The target is human RPUSD3, a mitochondrial mRNA pseudouridine synthase. The site on it combines several loops, neighbouring strands and a helical face rich in polar and positively charged side chains. The binder is a 123-residue nanobody with three binding loops, CDR1 to CDR3. Nothing here is measured: all structures and binding effects are computational predictions.

Target sequence: LGVRPVPEDAGFGTEARHQRQPRGSCQRSGPLGDQPFAGLLPKNLSREELVDALRAAVVDRKGPLVTLNKPQGLPVTGKPGELTLFSVLPELSQSLGLREQELQVVRASGKESSGLVLLSSCPQTASRLQKYFTHARRAQRPTATYCAVTDGIPAASEGKIQAALKLEHIDGVNLTVPVKAPSRKDILEGVKKTLSHFRVVATGSGCALVQLQPLTVFSSQLQVHMVLQLCPVLGDHMYSARVGTVLGQRFLLPAENNKPQRQVLDEALLRRLHLTPSQAAQLPLHLHLHRLLLPGTRARDTPVELLAPLPPYFSRTLQCLGLRLQ

Starting binder sequence: EVQLVESGGGLVKPGGSLRLSCAASGFLFSLTAAAWFRQAPGKEREFVSAISWTGDTGYARSVKGRFTISRDNAKNSLYLQMNSLRAEDTAVYYCAAIRGLDEFYDAHEYDYWGQGTLVTVSS

Backbone model:
Amino acid sequence: LGVRPVPEDAGFGTEARHQRQPRGSCQRSGPLGDQPFAGLLPKNLSREELVDALRAAVVDRKGPLVTLNKPQGLPVTGKPGELTLFSVLPELSQSLGLREQELQVVRASGKESSGLVLLSSCPQTASRLQKYFTHARRAQRPTATYCAVTDGIPAASEGKIQAALKLEHIDGVNLTVPVKAPSRKDILEGVKKTLSHFRVVATGSGCALVQLQPLTVFSSQLQVHMVLQLCPVLGDHMYSARVGTVLGQRFLLPAENNKPQRQVLDEALLRRLHLTPSQAAQLPLHLHLHRLLLPGTRARDTPVELLAPLPPYFSRTLQCLGLRLQ
Amino acid sequence: EVQLVESGGGLVKPGGSLRLSCAASGFLFSLTAAAWFRQAPGKEREFVSAISWTGDTGYARSVKGRFTISRDNAKNSLYLQMNSLRAEDTAVYYCAAIRGLDEFYDAHEYDYWGQGTLVTVSS
């Protein structure tokens, strides 16, 4: 396992104060039934509808910077002809009154997560911020904080997760696989050391609300990091099967023998979430890029904080489980 | 030893076409995201196009519809077909690759870089 002692100040700050959550039990009114998870993109979304959704998802505009709260499931790039964030940036730029200025992606959460996307209409600003994020990451100063709901409670209340990861393509499926004790040959063949910090914010009903701060860039690293802590992210239908349970004890299963499967939740958790097993198989990934720190305009200025509100399905889960950001 | 070597640059008239190639060696190219960046005189290096290890693509708005990125993993090669070239496309074009990502657009995160090939568009 990759858990290390936690740095005294991992940059988890005061973000809990920026979003109030209603207190109360998870609501269920009317006949029981098949309720869709609120806040997800509709299926069969048209190009115009996607542009409208993204315009409505703008959470901040400062100078050349445009900040979005990206819906879960929207890819940033894709095959030719697919609807992606990149594919609609010209229409989005036009709808925001930016005319000939191109929006460039400075930083984005990936397809499966939701949350902050930072765009710039100025190439020089984009380059400066990209340098800032890379420098901060290499100096182990986190600038991005994700929120996740996990199935299971990490043994430590905070810590570091280090893991050597590689990509594997197995039977048409792209997987992120941990590598124990990587050799020099492994490193040359694409294994990369990854690092994140975590902090447990709240626990309840056998679940945790966890803040995660990546210090490396690797596909699905946060999902796999939480699997290595035996606490898969809720809605993780790619990697959660790597955690097995025997006699109430959790353990890691070999990644090569545990292909993606729909996540299985125990009956008590299903009841707390008011979900059937069929509905649980459709849970969105509960991983949200909640907070980004940007440099101030001057060297002595405090960093600027960007926040993206939790999606409705995420907030519902927190209410059902009795979890709060504070 | 890891190497990325670009070729195919040159002088071309506006409206013309060029095809850039990038040959990779010394690493498993098929497990990388790969991209083209360009740098015009006096300007910052800018993103042109990227292709993930699974074939997903992205393009800068200034080149979308005119440029096509592709990869051939059997030949460890990355390509950029550039059509309808304009004077503002004049730049040194760089091939780059990064491990462990299936989409990417930030030059500062790329692990491997070529030395560049010059494209000049002028009448």
């Amino acid at each position: 396992l990759g858990v290390r002692p936690v740095p005294e100040d991992a940059g988890f700050g005061t973000e809990a104060r920026h979003q109030r959550q209603p207190r109360g039990s998870c609501q269920r009114s009317g006949p029981l039934g098949d309720q869709p998870f609120a806040g997800l993109l509709p299926k069969n979304l048209s190009r115009e509808e996607l542009v409208d959704a993204l315009r409505a998802a703008v959470v901040d505009r400062k100078g050349p910077l445009v900040t979005l709260n990206k819906p879960q499931g929207l890819p940033v790039t894709g095959k030719p002809g697919e609807l992606t964030l990149f594919s609609v940036l010209p229409e989005l730029s036009q709808s925001l009154g930016l005319r000939e200025q191109e929006l460039q992606v400075v930083r984005a959460s990936g397809k499966e997560s939701s949350g902050l996307v930072l765009l710039s209409s100025c190439p020089q600003t984009a380059s400066r911020l990209q340098k800032y994020f890379t420098h901060a990451r290499r100096a182990q100063r986190p600038t991005a904080t994700y929120c996740a709901v996990t199935d299971g409670i990490p043994a430590a209340s905070e810590g570091k997760i280090q893991a050597a990861l590689k990509l594997e393509h197995i039977d048409g499926v792209n997987l992120t696989v941990p590598v124990k004790a990587p050799s020099r040959k492994d490193i040359l063949e694409g294994v990369k050391k990854t690092l994140s910090h975590f902090r447990v914010v709240a626990t309840g009903s056998g679940c945790a609300l966890v803040q995660l701060q990546p210090l490396t860039v690797f596909s699905s690293q946060l999902q796999v990091h939480m699997v290595l802590q035996l606490c898969p992210v809720l809605g993780d239908h790619m990697y959660s099967a790597r955690v097995g349970t025997v006699l109430g004890q959790r353990f890691l299963l070999p990644a090569e023998n545990n292909k993606p499967q729909r996540q299985v939740l125990d009956e008590a958790l299903l009841r707390r979430l008011h979900l059937t097993p069929s509905q649980a198989a459709q849970l969105p990934l509960h991983l949200h890029l909640h907070r980004l720190l940007l440099p101030g305009t001057r060297a002595r200025d405090t960093p600027v904080e960007l926040l993206a509100p939790l999606p409705p399905y995420f907030s519902r889960t927190l209410q059902c489980l009795g979890l709060r950001l504070q | 030893e890891v190497q990325l070597v670009e070729s195919g640059g040159g002088l071309v008239k506006p409206g013309g076409s060029l095809r850039l190639s990038c040959a990779a060696s010394g690493f498993l190219f098929s497990l990388t995201a790969a991209a083209w960046f360009r740098q015009a005189p006096g300007k910052e290096r800018e993103f042109v196009s990227a292709i993930s290890w699974t074939g997903d693509t992205g393009y800068a708005r200034s080149v979308k519809g005119r440029f096509t990125i592709s990869r051939d993993n059997a030949k460890n090669s990355l390509y950029l077909q550039m059509n309808s070239l304009r004077a503002e496309d004049t730049a040194v074009y760089y091939c780059a690759a990064i491990r462990g990502l299936d989409e990417f657009y930030d030059a500062h995160e790329y692990d491997y870089w070529g030395q560049g090939t010059l494209v000049t568009v002028s009448s």

Numbering runs sequentially along each chain and follows no antibody scheme. Initially, CDR1 lies against target Glu189, CDR2 meets the regions around target Gly78 and Asn174, and CDR3 reaches target Ser219, Phe86 and the helical face. Each trial modifies the current lead, the best design so far, and is compared with it.

## Trial 1: T32N

Binder Thr32, in CDR1, has no stable contact with the target. The predicted consequence of T32N is weakened binding, and the starting design stays. The variant cannot be placed reliably on the target, so contacts offer no explanation.

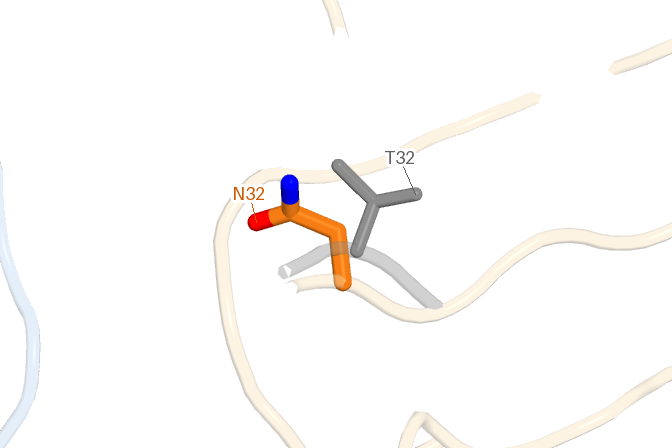
T32N with the old binder overlaid on the new pose, the old side chain gray and the new orange; target residues, blue in close-ups, are too distant to appear here. Throughout, dashed lines are the polar contacts of just the one model drawn; a bond that most other predictions lack is treated as absent in the text.

## Trial 2: T32W

T32W puts a large aromatic ring in place of the same unengaged threonine. The variant shows improved predicted binding and becomes the current lead.

Trp32 rests against target Gly190. Glycine has no side chain, leaving its backbone accessible to a flat ring, and tryptophan probably spans a gap that threonine and asparagine cannot.

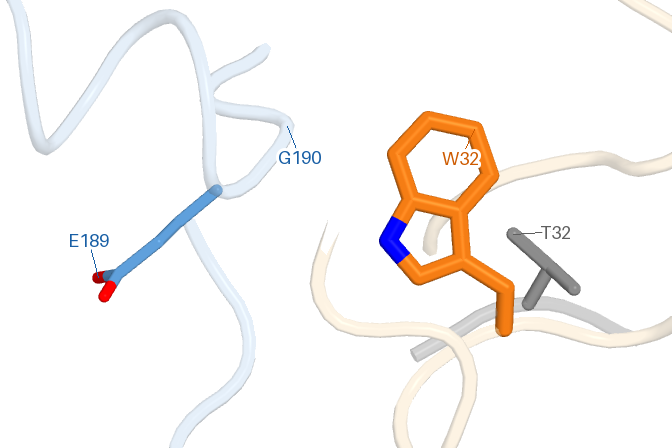
T32W beside target Glu189 and Gly190.

## Trial 3: L31Q

Binder Leu31, in CDR1, only grazes target Leu167. With L31Q in place, the binder is expected to bind far worse, and the edit is dropped.

No dependable pose emerges for this variant. The faint original contact hardly accounts for so large a loss, and the cause remains unclear.

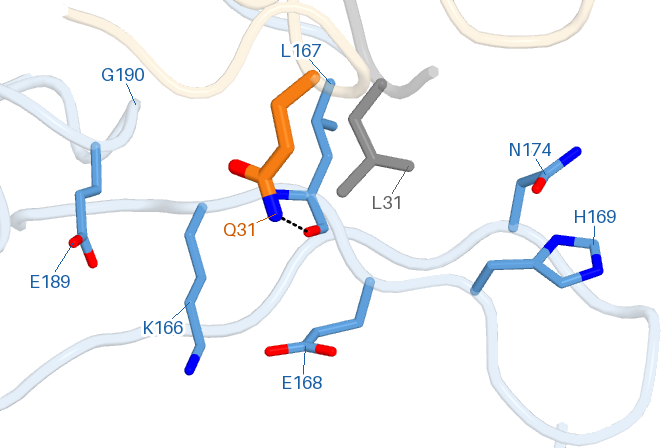
L31Q with target residues including Leu167, Asn174 and Glu189.

## Trial 4: W53N

Binder Trp53, in CDR2, lies against target Leu167 and Asn174. Were the binder to take on W53N, the predicted result would be an improvement in binding. The edit is carried forward.

Asn53 hydrogen-bonds to target Asn174, while binder Arg99 gains contact with target Leu167. A small amide may suit this partly polar strand surface better than a bulky ring.

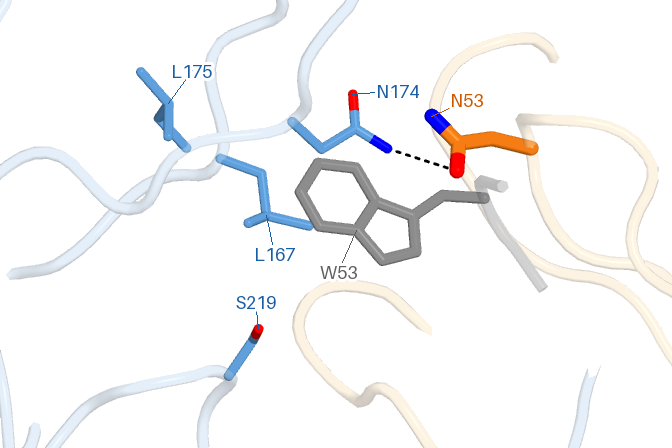
W53N with target Leu167, Asn174, Leu175 and Ser219.

## Trial 5: L31N

In the current lead, binder Leu31 sits against target Glu189. Relative to that lead, L31N makes an equivalent binder in the prediction, so leucine stays.

Asn31 keeps the contact and adds a hydrogen bond to the Glu189 backbone, but binder Arg99 loses target Leu167. Gains and losses may cancel. Polarity alone seems not to explain the glutamine result, although that edit was made on a different lead.

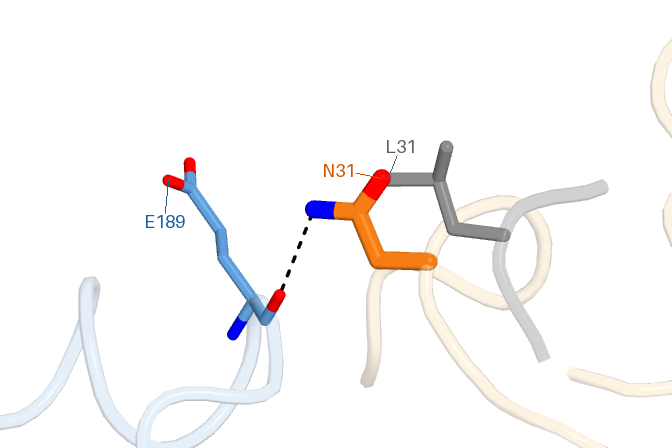
L31N beside target Glu189.

## Trial 6: I98M

Binder Ile98, in CDR3, brushes target Lys192. Against the current lead, the I98M variant roughly ties on predicted affinity and is not kept.

Met98 finds no lasting target contact. Exchanging one hydrophobic side chain for another presumably offers the charged lysine nothing new.

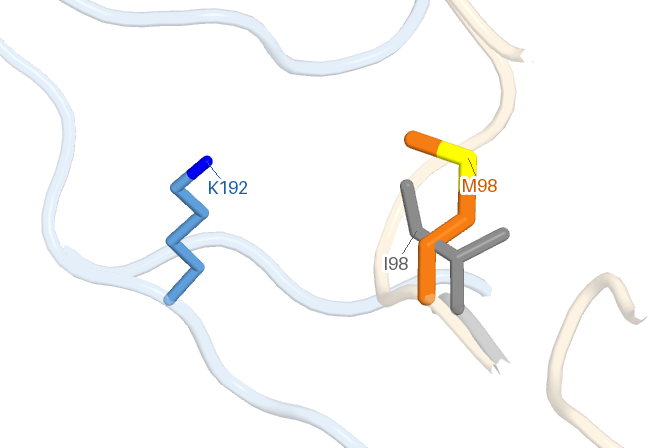
I98M with target Lys192.

## Trial 7: I98D

I98D replaces the same isoleucine, at the edge of target Lys192, with a short acid. The computed consequence is weakened binding, and Ile98 remains.

Asp98 makes no stable contact with the target. It may pay the cost of partly shedding water without reaching a compensating positive charge.

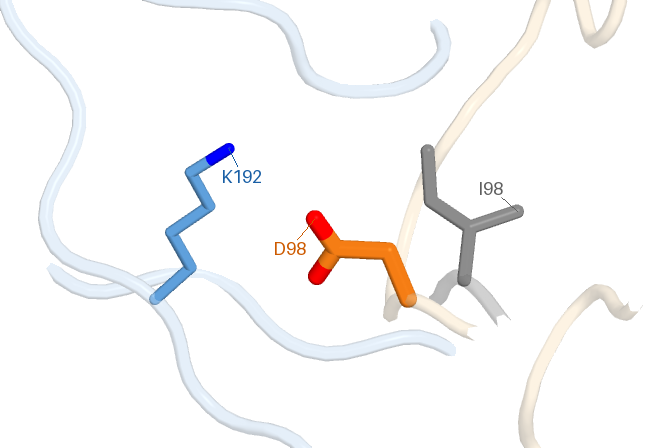
I98D with target Lys192.

## Trial 8: I98E

I98E puts an acid one methylene longer than aspartate where Ile98 skims target Lys192. The variant shows slightly improved predicted binding and becomes the current lead.

Glu98 forms a salt bridge with Lys192, and binder Asp111 gains one with target Arg138. The series suggests that charge needs reach: methionine has length, aspartate has charge, and glutamate has both.

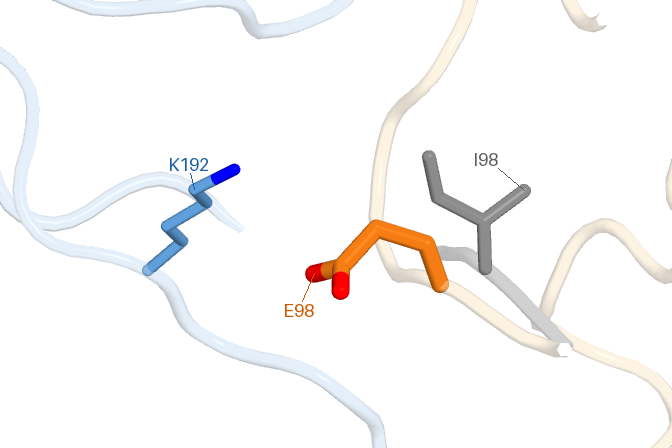
I98E with target Lys192.

## Trial 9: E103T/Y105I

In CDR3, binder Glu103 touches target Val76, and binder Tyr105 lies against target Phe86 and Val105. With E103T/Y105I in place, the binder is predicted to bind far worse. Neither edit is kept.

Thr103 touches target Val76 and Thr77, while Ile105 retains the tyrosine's partners. These contacts do not explain the loss, and neither edit can be blamed alone.

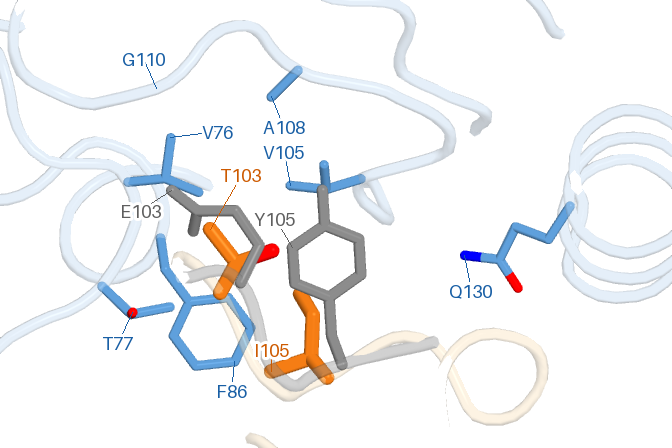
E103T/Y105I with target residues including Val76, Thr77, Phe86 and Val105.

## Trial 10: R99S/Y105M

Binder Arg99, in CDR3, rests on target Gly190 and Lys192 and hydrogen-bonds to the Val191 backbone between them. Binder Tyr105 still meets target Phe86 and Val105. Were the binder to take on R99S/Y105M, essentially no change in binding would be expected, so the current lead stands.

Ser99 touches target Gly190 and bonds to its backbone, and Met105 keeps the hydrophobic contacts. Flexible methionine may stand in for the ring, though the two edits could also offset each other.

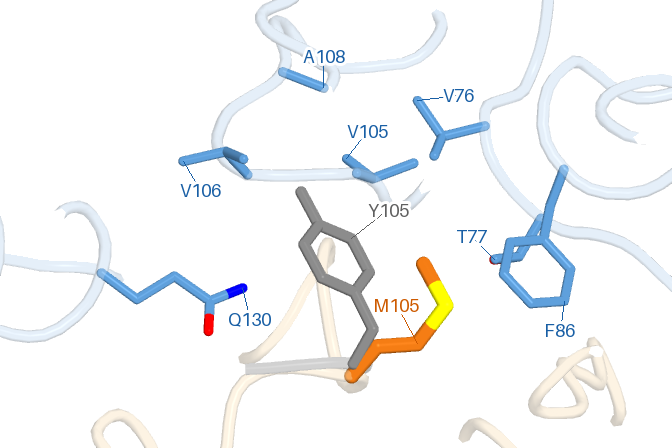
Y105M with target residues including Phe86, Val105 and Gln130.

## Trial 11: G58F/R99P

Binder Gly58, in CDR2, has no regular target partner, while binder Arg99 lies along target Gly190 to Lys192. Relative to the current lead, G58F/R99P gives a better predicted binder, and both edits are carried forward.

Phe58 covers target Thr77 and Gly78. Pro99 keeps contact with Gly190 and Lys192, and binder Asp111 gains a salt bridge to that lysine. The ring may add buried surface and the proline may stiffen CDR3, but their contributions cannot be separated.

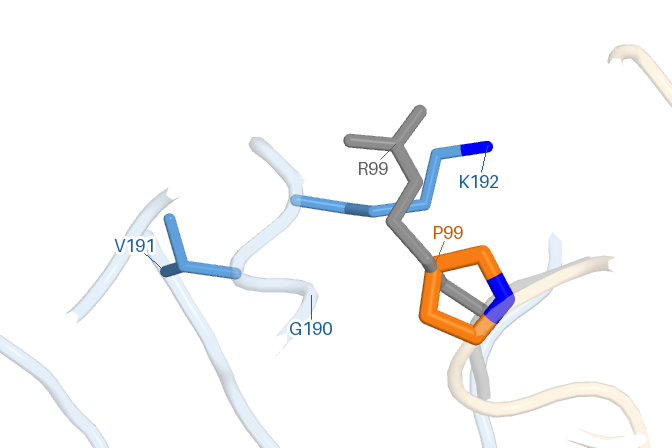
R99P with target Gly190, Val191 and Lys192.

## Trial 12: L101V

Binder Leu101, in CDR3, makes only glancing contact with target Val217. Against the current lead, the L101V variant loses heavily on predicted affinity and is set aside.

Val101 just reaches target Ser219. Elsewhere, binder Leu28 loses its backbone hydrogen bond to target Leu188, and binder Leu31 and Pro99 lose target Glu189 and Lys192, respectively. Valine branches close to the backbone, which might reshape CDR3 and shift how the binder sits.

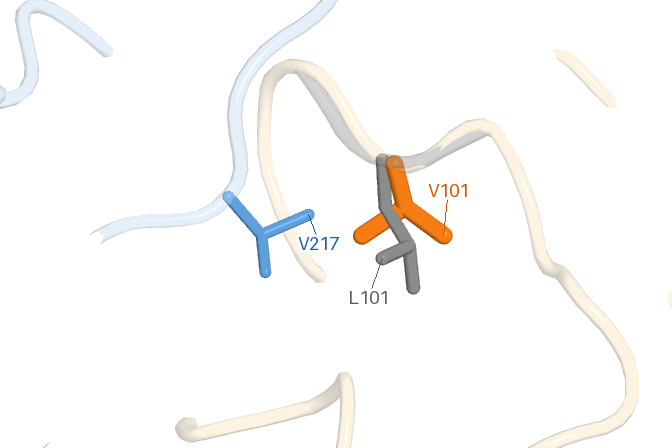
L101V with target Val217.

## Trial 13: H108D

Binder His108, in CDR3, leans on the target helix at Ser127, Gln130 and Lys131. The predicted consequence of H108D is greatly weakened binding, so histidine stays.

Asp108 instead touches target Thr134, with a hydrogen bond from its backbone to target Arg138, and the Leu28 backbone bond and Leu31 contact in CDR1 are again lost. The ring's fit probably matters more than adding negative charge near this basic helix.

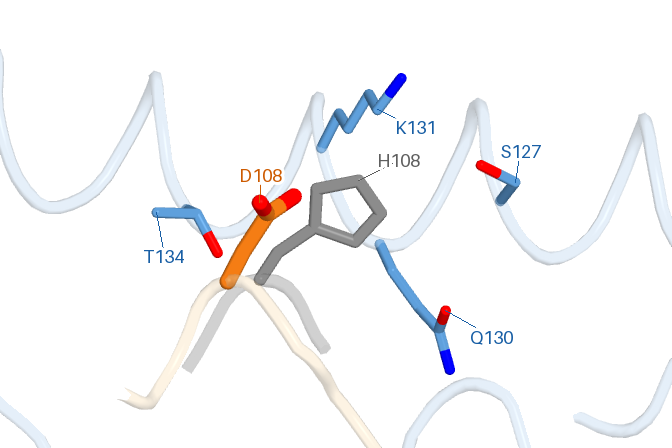
H108D with target Ser127, Gln130, Lys131 and Thr134.

## Trial 14: W32H

Binder Trp32 lies against target Gly190, and W32H shrinks its ring. The variant shows about unchanged predicted binding, and the current lead is retained.

His32 lightly touches target Leu188, Glu189 and Gly190. Some CDR3 contacts disappear, while binder framework residues Glu44 and Arg61 gain others. A smaller ring may suffice, or these shifts may compensate for it.

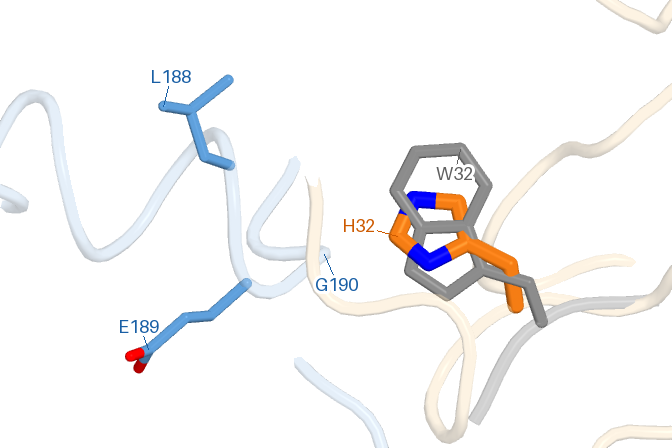
W32H with target Leu188, Glu189 and Gly190.

## What the target asks of a binder

The best design overall carries T32W/W53N/G58F/I98E/R99P. It is predicted to bind far better than the start, and its interface is modelled with confidence.

Final binder sequence: EVQLVESGGGLVKPGGSLRLSCAASGFLFSLWAAAWFRQAPGKEREFVSAISNTGDTFYARSVKGRFTISRDNAKNSLYLQMNSLRAEDTAVYYCAAEPGLDEFYDAHEYDYWGQGTLVTVSS

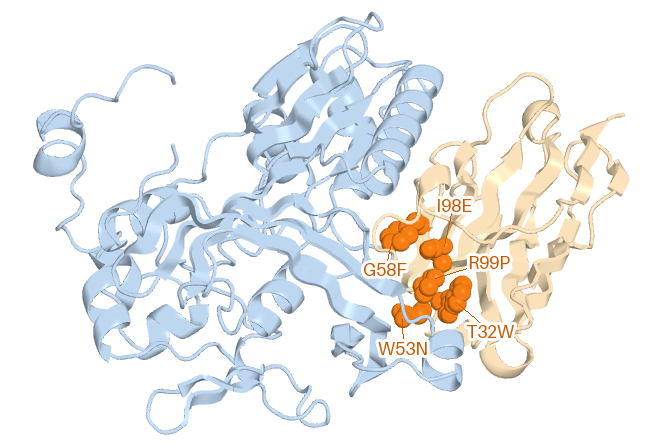
The final complex, with the target pale blue, the binder pale orange and side chains that differ from the start as orange spheres.

Along the target's Leu188 to Lys192 stretch, the predictions favor an aromatic ring at binder position 32 and, slightly, an acid at 98 long enough to reach the lysine. Binder Leu28 supplies a backbone hydrogen bond, and position 31 accepts leucine or asparagine. In CDR2, they favor a small amide at 53 facing target Asn174. Binder Phe58 and Pro99 are supported only as a pair.

Across the rest of CDR3, they favor keeping Leu101 and His108. In the best design, binder Gly100 and Asp102 hydrogen-bond to target Ser219, and binder Tyr105 covers the hydrophobic patch at target Phe86. Binder Glu109 and Asp111 pair with target Arg137 and Arg138, though these acids were never varied.

The predictions disfavor Asn32, Gln31, Asp98, Val101, Asp108 and the Thr103/Ile105 combination in the binder. They caution against adding an acid merely because a positive residue is nearby, and against assuming that a residue with little target contact is free to change.